# Side-chain substitutions in a minibinder against bleomycin resistance protein

The surface this binder covers on the bacterial bleomycin resistance protein is mostly helical, with strands and loops around the edge. Small and hydrophobic residues make up much of it, and charged side chains flank them. The binder is a 65-residue design with two helices and an N-terminal loop.

Target sequence: MGSSPVCTITFGRVAPCLPVRDIRAAFAFYSGILGFQKVFENGDPVGFMVLKKDAAEIHLSQNRAHVATTVNVFHMFVSDIDAFHEICEAAGVRIIKALKDKDYGQRAFVLADPDGNRIDVGERRPA

Starting binder: NYDRNYTPKEERQMAKLEYKFLRVHKKMVKVAKSGLSKAEKKRKLKKLAKKLQGHAQQYFAILAS

Every structure and binding outcome here is computed rather than measured.

In the starting model, binder Phe21, Leu52 and Phe60 lie along the target helix that includes Ala28, Gly32 and Ile33. Binder Met28, Val29 and Ala32 gather around Ile87 on another target helix. Salt bridges join binder Glu18 to target Arg24 and Lys38, and binder Lys33 to target Asp80.

Each candidate is built on, and compared with, the best design so far, which I'll call the parent sequence. Substitutions always refer to the binder.

## Ala32Thr

When you put Ala32Thr into the binder, predicted affinity for the target falls. Threonine touches target Ala83 and Ile87 just as alanine does, but nearby binder Val29 loses its contact with target Ile87. A bulkier, beta-branched side chain may keep this part of the first helix from sitting as closely. Alanine stays.

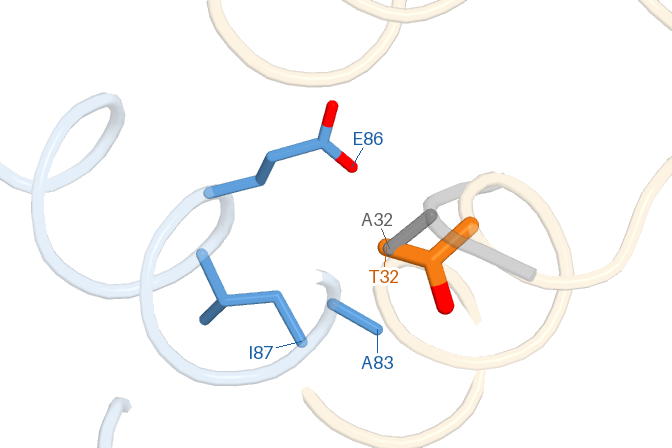
Ala32Thr beside target Ala83, Glu86 and Ile87, with the old side chain in gray, the new one in orange and target residues in blue. Each close-up shows one of several predicted models, with close polar atoms joined by dashes; the text counts only contacts that most of the models share.

## Asp3Tyr

With Asp3Tyr, modelled binding comes out about equal to that of the parent sequence. In the N-terminal loop, aspartate only grazes target Pro45 and Arg64, whereas tyrosine rests against target Pro45 and Gln62. The added packing brings no evident advantage and is not carried forward.

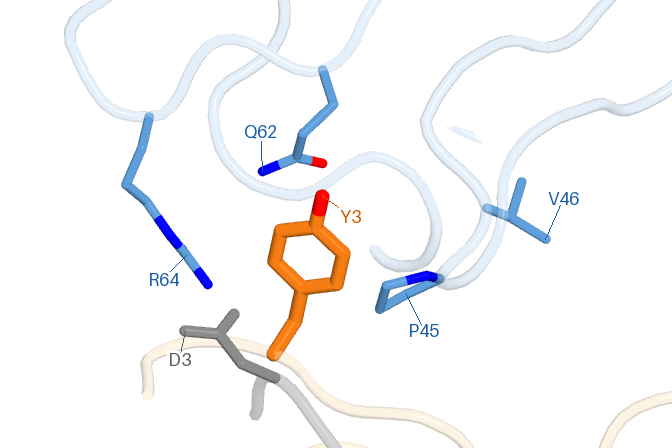
Asp3Tyr with target Pro45, Val46, Gln62 and Arg64.

## Asp3Asn and Leu45Met

Introduced together, Asp3Asn and Leu45Met leave predicted affinity conserved. Asparagine hydrogen-bonds to target Gln62 and the backbone of target Val46. On the second helix, methionine extends leucine's contact with target Glu86 to Ile87 and Ala90.

Other contacts shift too, and the losses include the salt bridge from binder Glu18 to target Arg24 and the contact of binder Leu52 with target Ile33. Gains and losses may cancel, and neither substitution is kept.

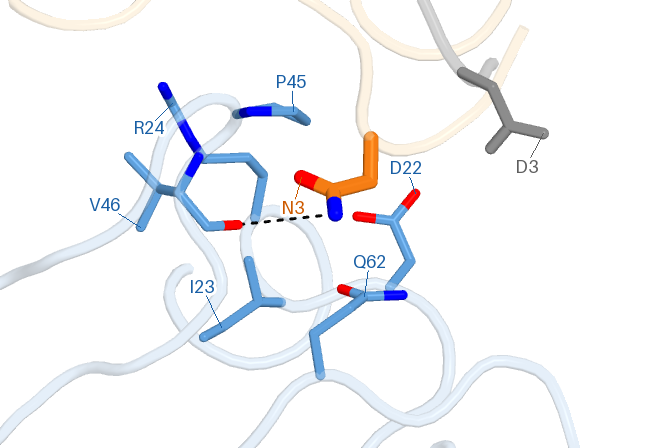
Asp3Asn near target Pro45, Val46 and Gln62, with the old binder superimposed on the new pose.

## Lys41Arg

Per the model, binding after Lys41Arg moves upward relative to the parent sequence. Lysine at this second-helix position hardly reaches target Glu86, while arginine forms a salt bridge with it. The charge is the same, so any advantage probably comes from arginine's longer reach and its flat guanidinium group, which pairs well with a carboxylate. Arg41 joins the parent sequence.

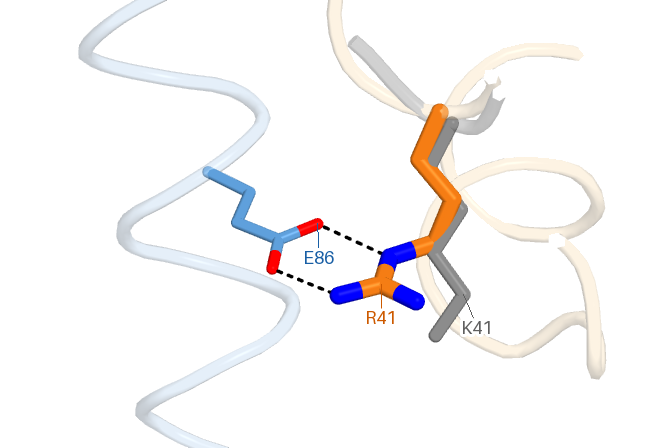
Lys41Arg and target Glu86.

## Ala56Phe

The Ala56Phe variant's affinity is estimated to be higher than that of the parent sequence. Alanine makes no lasting contact from this spot on the second helix, but phenylalanine reaches target Ala28, Gly32 and Ile33. A salt bridge also appears between binder Glu11 and target Arg24.

An alanine and a glycine one turn apart leave a low, flat patch on a helix, and the ring plausibly helps by covering that patch on the target. Phe56 is carried forward.

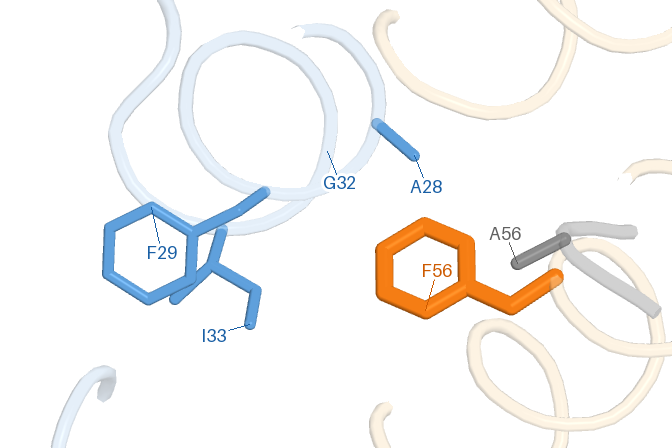
Ala56Phe with target Ala28, Phe29, Gly32 and Ile33.

## Asp3Ile and Phe56Tyr

When you put Asp3Ile and Phe56Tyr into the binder, computed affinity holds. Isoleucine exchanges the salt bridge that aspartate now makes with target Arg64 for packing against target Pro45 and Gln62. Tyrosine stays on target Ala28 and hydrogen-bonds to its backbone, but lacks phenylalanine's contacts with target Gly32 and Ile33. Polar and nonpolar contacts seem to trade evenly overall, and the parent sequence stands.

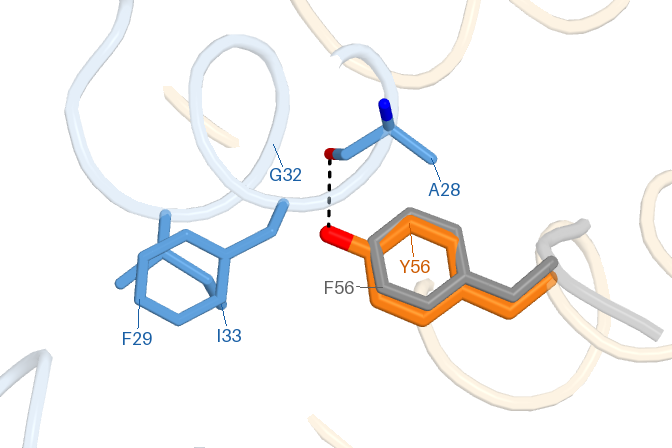
Phe56Tyr with target Ala28, Phe29, Gly32 and Ile33.

## Glu18Lys and Arg41Lys

With Glu18Lys and Arg41Lys, predicted binding comes out weaker than for the parent sequence. On the first helix, Lys18 still touches target Phe27, but it places a positive charge near target Arg24 and Lys38, where glutamate forms salt bridges. Lys41 gives up the bridge to target Glu86. Repulsion is a reasonable suspect, although this candidate cannot separate the two effects. Both substitutions are dropped.

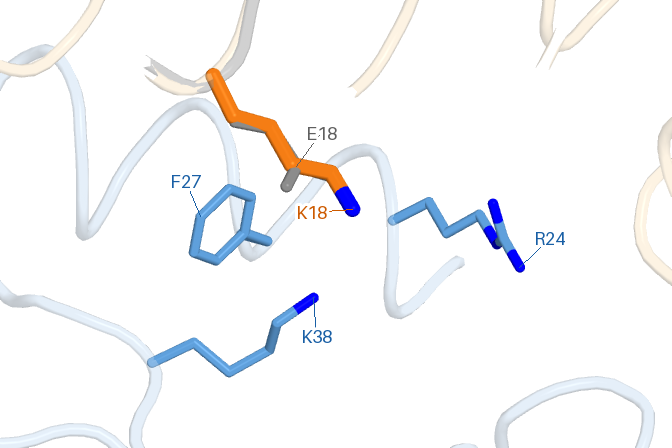
Glu18Lys among target Arg24, Phe27 and Lys38.

## Arg4Gly and Leu63Arg

Introduced into the binder, Arg4Gly and Leu63Arg give an expected affinity that is essentially unchanged. Loop position 4 goes from brushing target Pro45 to brushing target Asp44. Near the end of the second helix, arginine loses leucine's packing against target Arg24. That target residue also loses its bridge to binder Glu11 but gains a hydrogen bond and packing from binder Tyr6, which may compensate. Neither substitution is retained.

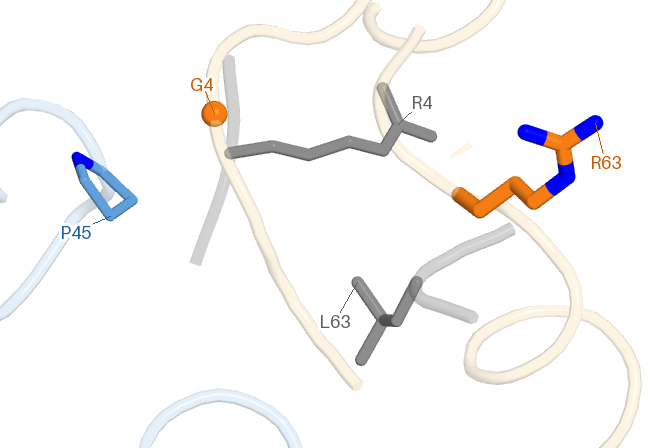
Leu63Arg and Arg4Gly with target Pro45, the old binder overlaid on the new pose.

## Tyr2Ser

Per the model, binding after Tyr2Ser moves neither up nor down. Tyrosine in this loop position leans on target Asp22 and Arg64. Serine instead hydrogen-bonds to target Asp22 and to the backbone of target Arg24, against which it also packs. A small polar residue apparently does as well as a large ring, and the parent sequence is unchanged.

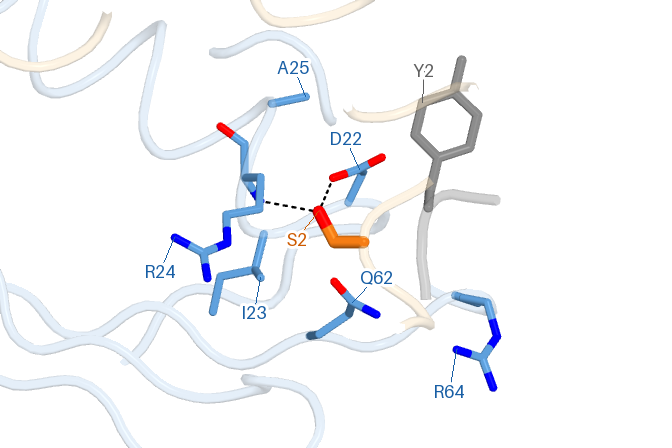
Tyr2Ser with target Asp22, Arg24, Arg64 and their neighbors.

## Tyr59Gly

The Tyr59Gly variant's affinity is estimated to be lower than that of the parent sequence. Tyrosine on the second helix covers target Arg24 and Ala28, while glycine holds no stable contact. Binder Glu11 and Glu18 also lose their bridges to target Arg24, although binder Arg4 and Tyr6 pick up contacts there. Lost packing could contribute, as could glycine's tendency to destabilize a helix. Tyr59 stays.

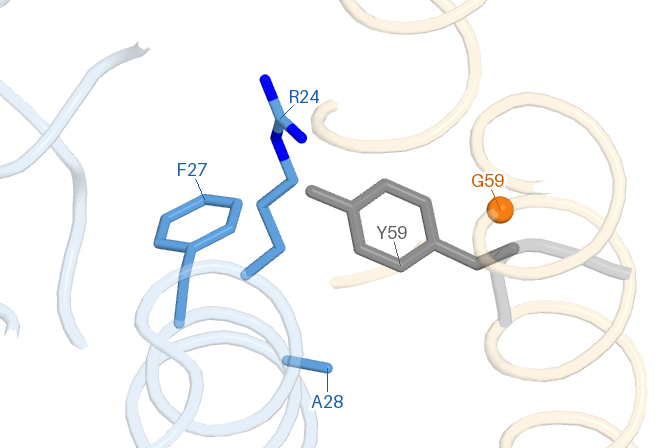
Tyr59Gly with target Arg24, Phe27 and Ala28.

## Tyr2Ser and Ala15Lys

When you put Tyr2Ser and Ala15Lys into the binder, predicted affinity holds steady. Serine again replaces tyrosine's packing with hydrogen bonds to target Asp22 and the backbone of target Arg24. Position 15, on the first helix, has no persistent target contact as either alanine or lysine. The pair is not adopted.

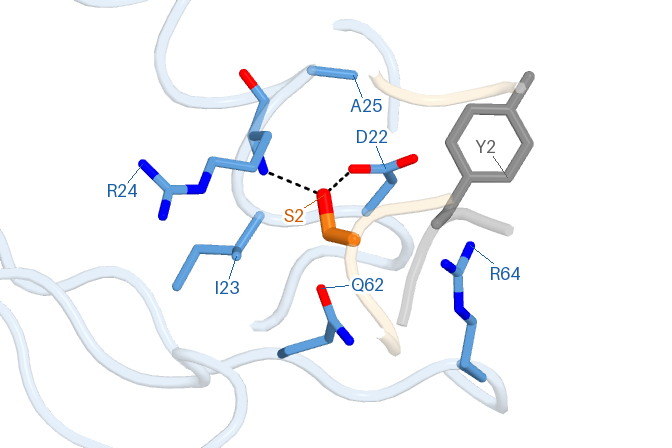
Tyr2Ser near target Asp22, Ile23, Arg24 and Ala25.

## Leu22Gln and Tyr59Ser

With Leu22Gln and Tyr59Ser, computed binding comes out level with the parent sequence. On the first helix, leucine's contact with target Gln37 gives way to glutamine's hydrogen bonds with target Ser31 and the backbone of target Phe36. Binder Asn5 also gains hydrogen bonds to the target backbone.

Serine at 59 loses the ring's packing, and the bridges to target Arg24 disappear, just as with glycine. The new hydrogen bonds may make up the difference, or serine may be easier on the helix than glycine. Neither substitution is kept.

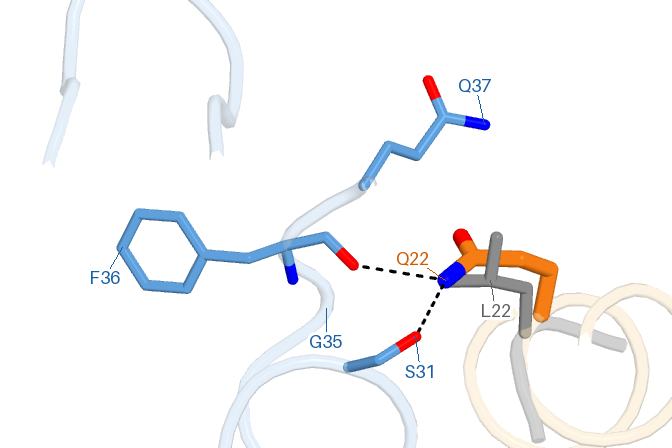
Leu22Gln with target Ser31, Gly35, Phe36 and Gln37.

## Tyr6Phe

Introduced alone, Tyr6Phe leaves modelled affinity conserved. Either ring at this loop position only skims target Arg24, so removing the hydroxyl changes little at the interface. The parent sequence remains as it is.

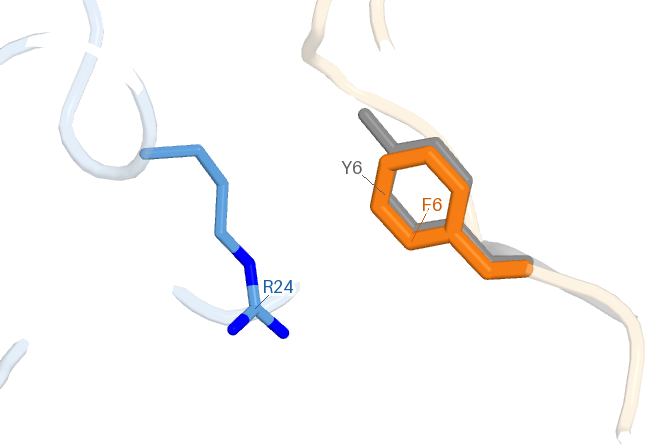
Tyr6Phe and target Arg24.

## Tyr2Ser and Tyr6Phe

Per the model, binding after Tyr2Ser plus Tyr6Phe moves upward. In place of tyrosine's packing on target Asp22 and Arg64, serine makes its earlier contacts with target Asp22 and Arg24, and now its backbone hydrogen-bonds to Asp22 as well. Binder Phe6 still only skims target Arg24.

Neither substitution helps alone. Together they may let the loop settle more favorably, though the contacts don't show how phenylalanine would contribute. Both enter the parent sequence.

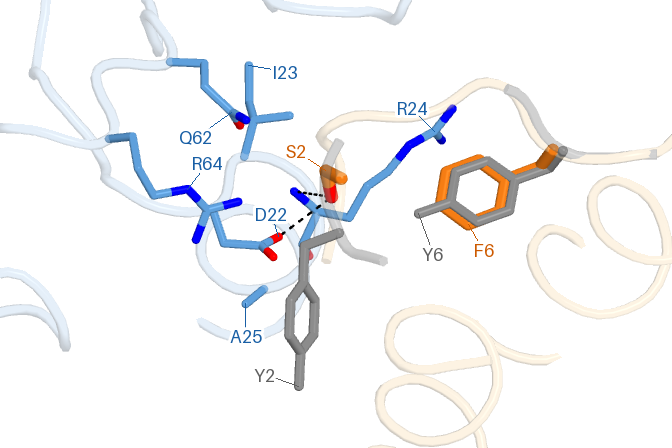
Tyr2Ser and Tyr6Phe with target Asp22, Arg24, Gln62 and Arg64.

## Leu22His and Tyr59Trp

The affinity of the variant with Leu22His and Tyr59Trp is estimated to be close to that of the parent sequence. Histidine keeps leucine's contact with target Gln37. Tryptophan keeps tyrosine's contacts with target Arg24 and Ala28, reaches target Phe27 and hydrogen-bonds to the Arg24 backbone. However, binder Glu11 and Glu18 lose their salt bridges, which perhaps offsets the larger ring's gains. The pair is set aside.

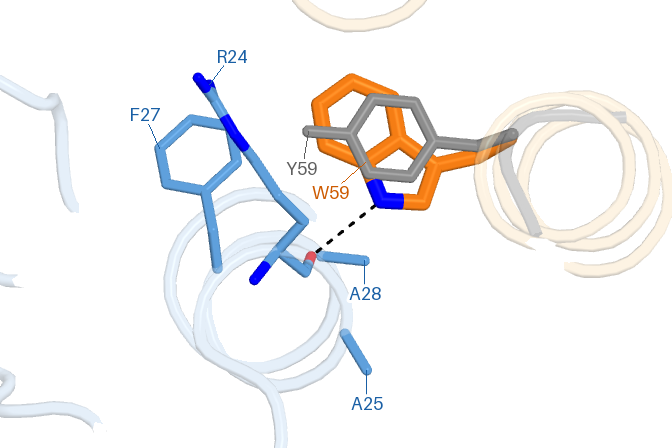
Tyr59Trp with target Arg24, Ala25, Phe27 and Ala28.

## Glu18Ile and Arg41Tyr

When you put Glu18Ile and Arg41Tyr into the binder, expected affinity falls. Isoleucine still touches target Phe27 and tyrosine lies against target Glu86, but neither can form the salt bridges of the residue it replaces. Binder Lys42 takes over the bridge to target Glu86, while binder Leu22 and Leu52 lose contact with target Gln37 and Ile33, respectively. Lost charge pairing is a plausible cause, with neither substitution isolated. Both are discarded.

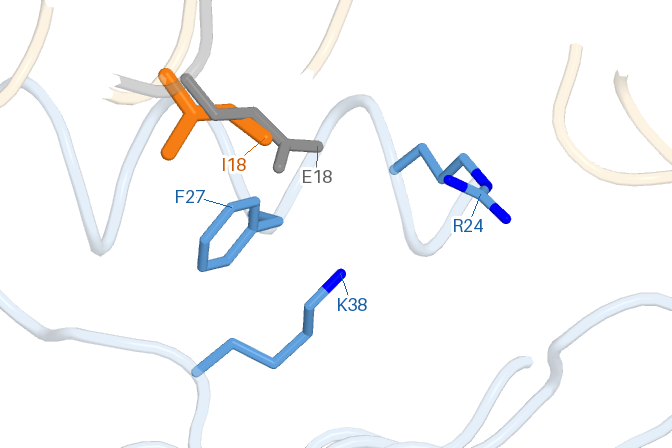
Glu18Ile among target Arg24, Phe27 and Lys38.

## Ala15Lys

With Ala15Lys alone, predicted binding comes out about equal to that of the parent sequence. Neither side chain engages the target consistently, which probably explains why the extra length and charge are tolerated. Alanine is retained.

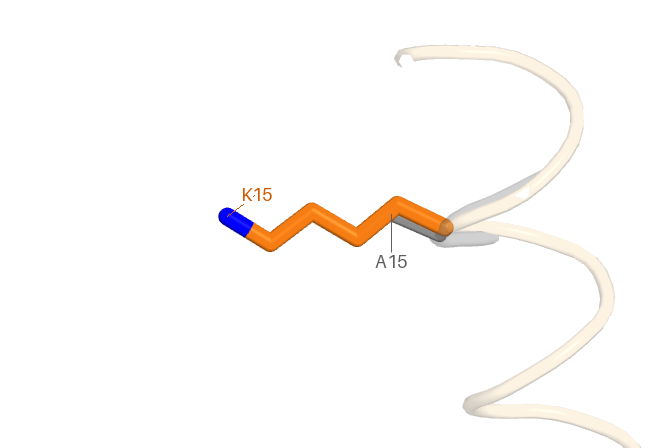
Ala15Lys, with no target residue near enough to draw.

## Arg41Lys

Introduced into the binder, Arg41Lys gives a computed affinity that is conserved. The salt bridge to target Glu86 dwindles to a marginal contact. This reverses a substitution that helped earlier, and the local contacts don't explain the mismatch. The bridge may matter less once binder Ser2, Phe6 and Phe56 are present.

The result also points toward Glu18Lys as the costlier half of its earlier pairing with Arg41Lys, although the background differs. Arg41 stays.

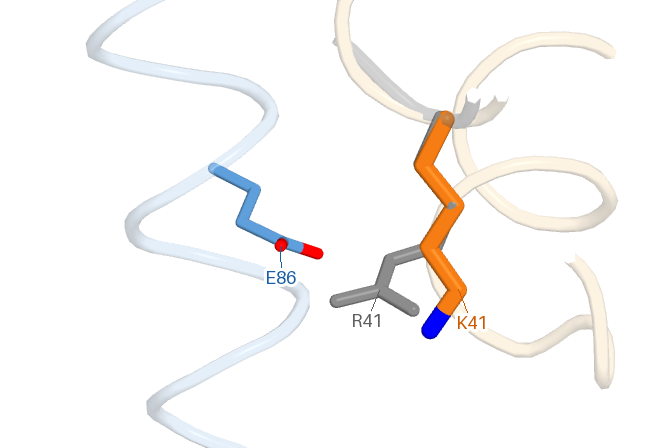
Arg41Lys and target Glu86.

## The design with Tyr2Ser, Tyr6Phe, Lys41Arg and Ala56Phe

The best design overall carries these four substitutions. It is predicted to bind far better than the starting binder, and its interface is modelled with confidence.

Final binder: NSDRNFTPKEERQMAKLEYKFLRVHKKMVKVAKSGLSKAERKRKLKKLAKKLQGHFQQYFAILAS

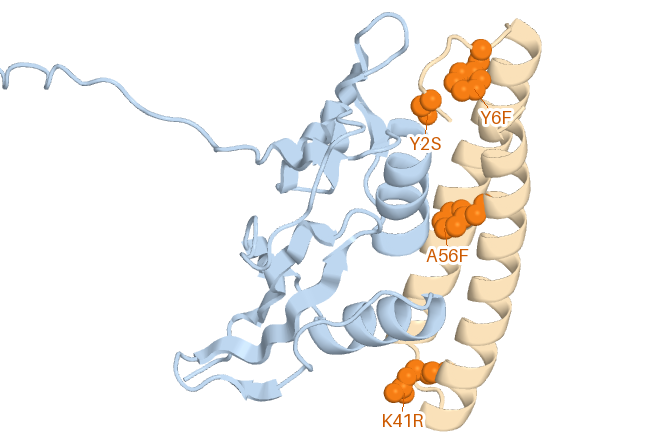
The whole final complex, with the target in pale blue, the binder in pale orange and the side chains that differ from the start as orange spheres.

## What this target wants from a binder

The predictions favor hydrophobic cover over target Ala28, Gly32 and Ile33. The clearest evidence is for phenylalanine at binder position 56, which shares that surface with binder Phe21, Leu52, Tyr59 and Phe60. Where the binder approaches target Ala83 and Ile87, alanine at position 32 is preferred to threonine.

Around that core, they favor complementary charges. Glutamate suits binder position 18, facing target Arg24 and Lys38, although it is only ever replaced alongside position 41 and some candidates lose its bridges at no net cost. Arginine suits binder position 41, facing target Glu86, with a benefit that depends on the rest of the sequence. In the binder's loop, the favored combination is serine at 2, hydrogen-bonding to target Asp22 and Arg24, together with phenylalanine at 6.

Binder positions 3, 15 and 22 tolerate the replacements tried, and extra contacts do not by themselves mean better predicted binding. The models argue against threonine at binder position 32, against glycine at 59, and against giving up the charge pairs at 18 and 41 together.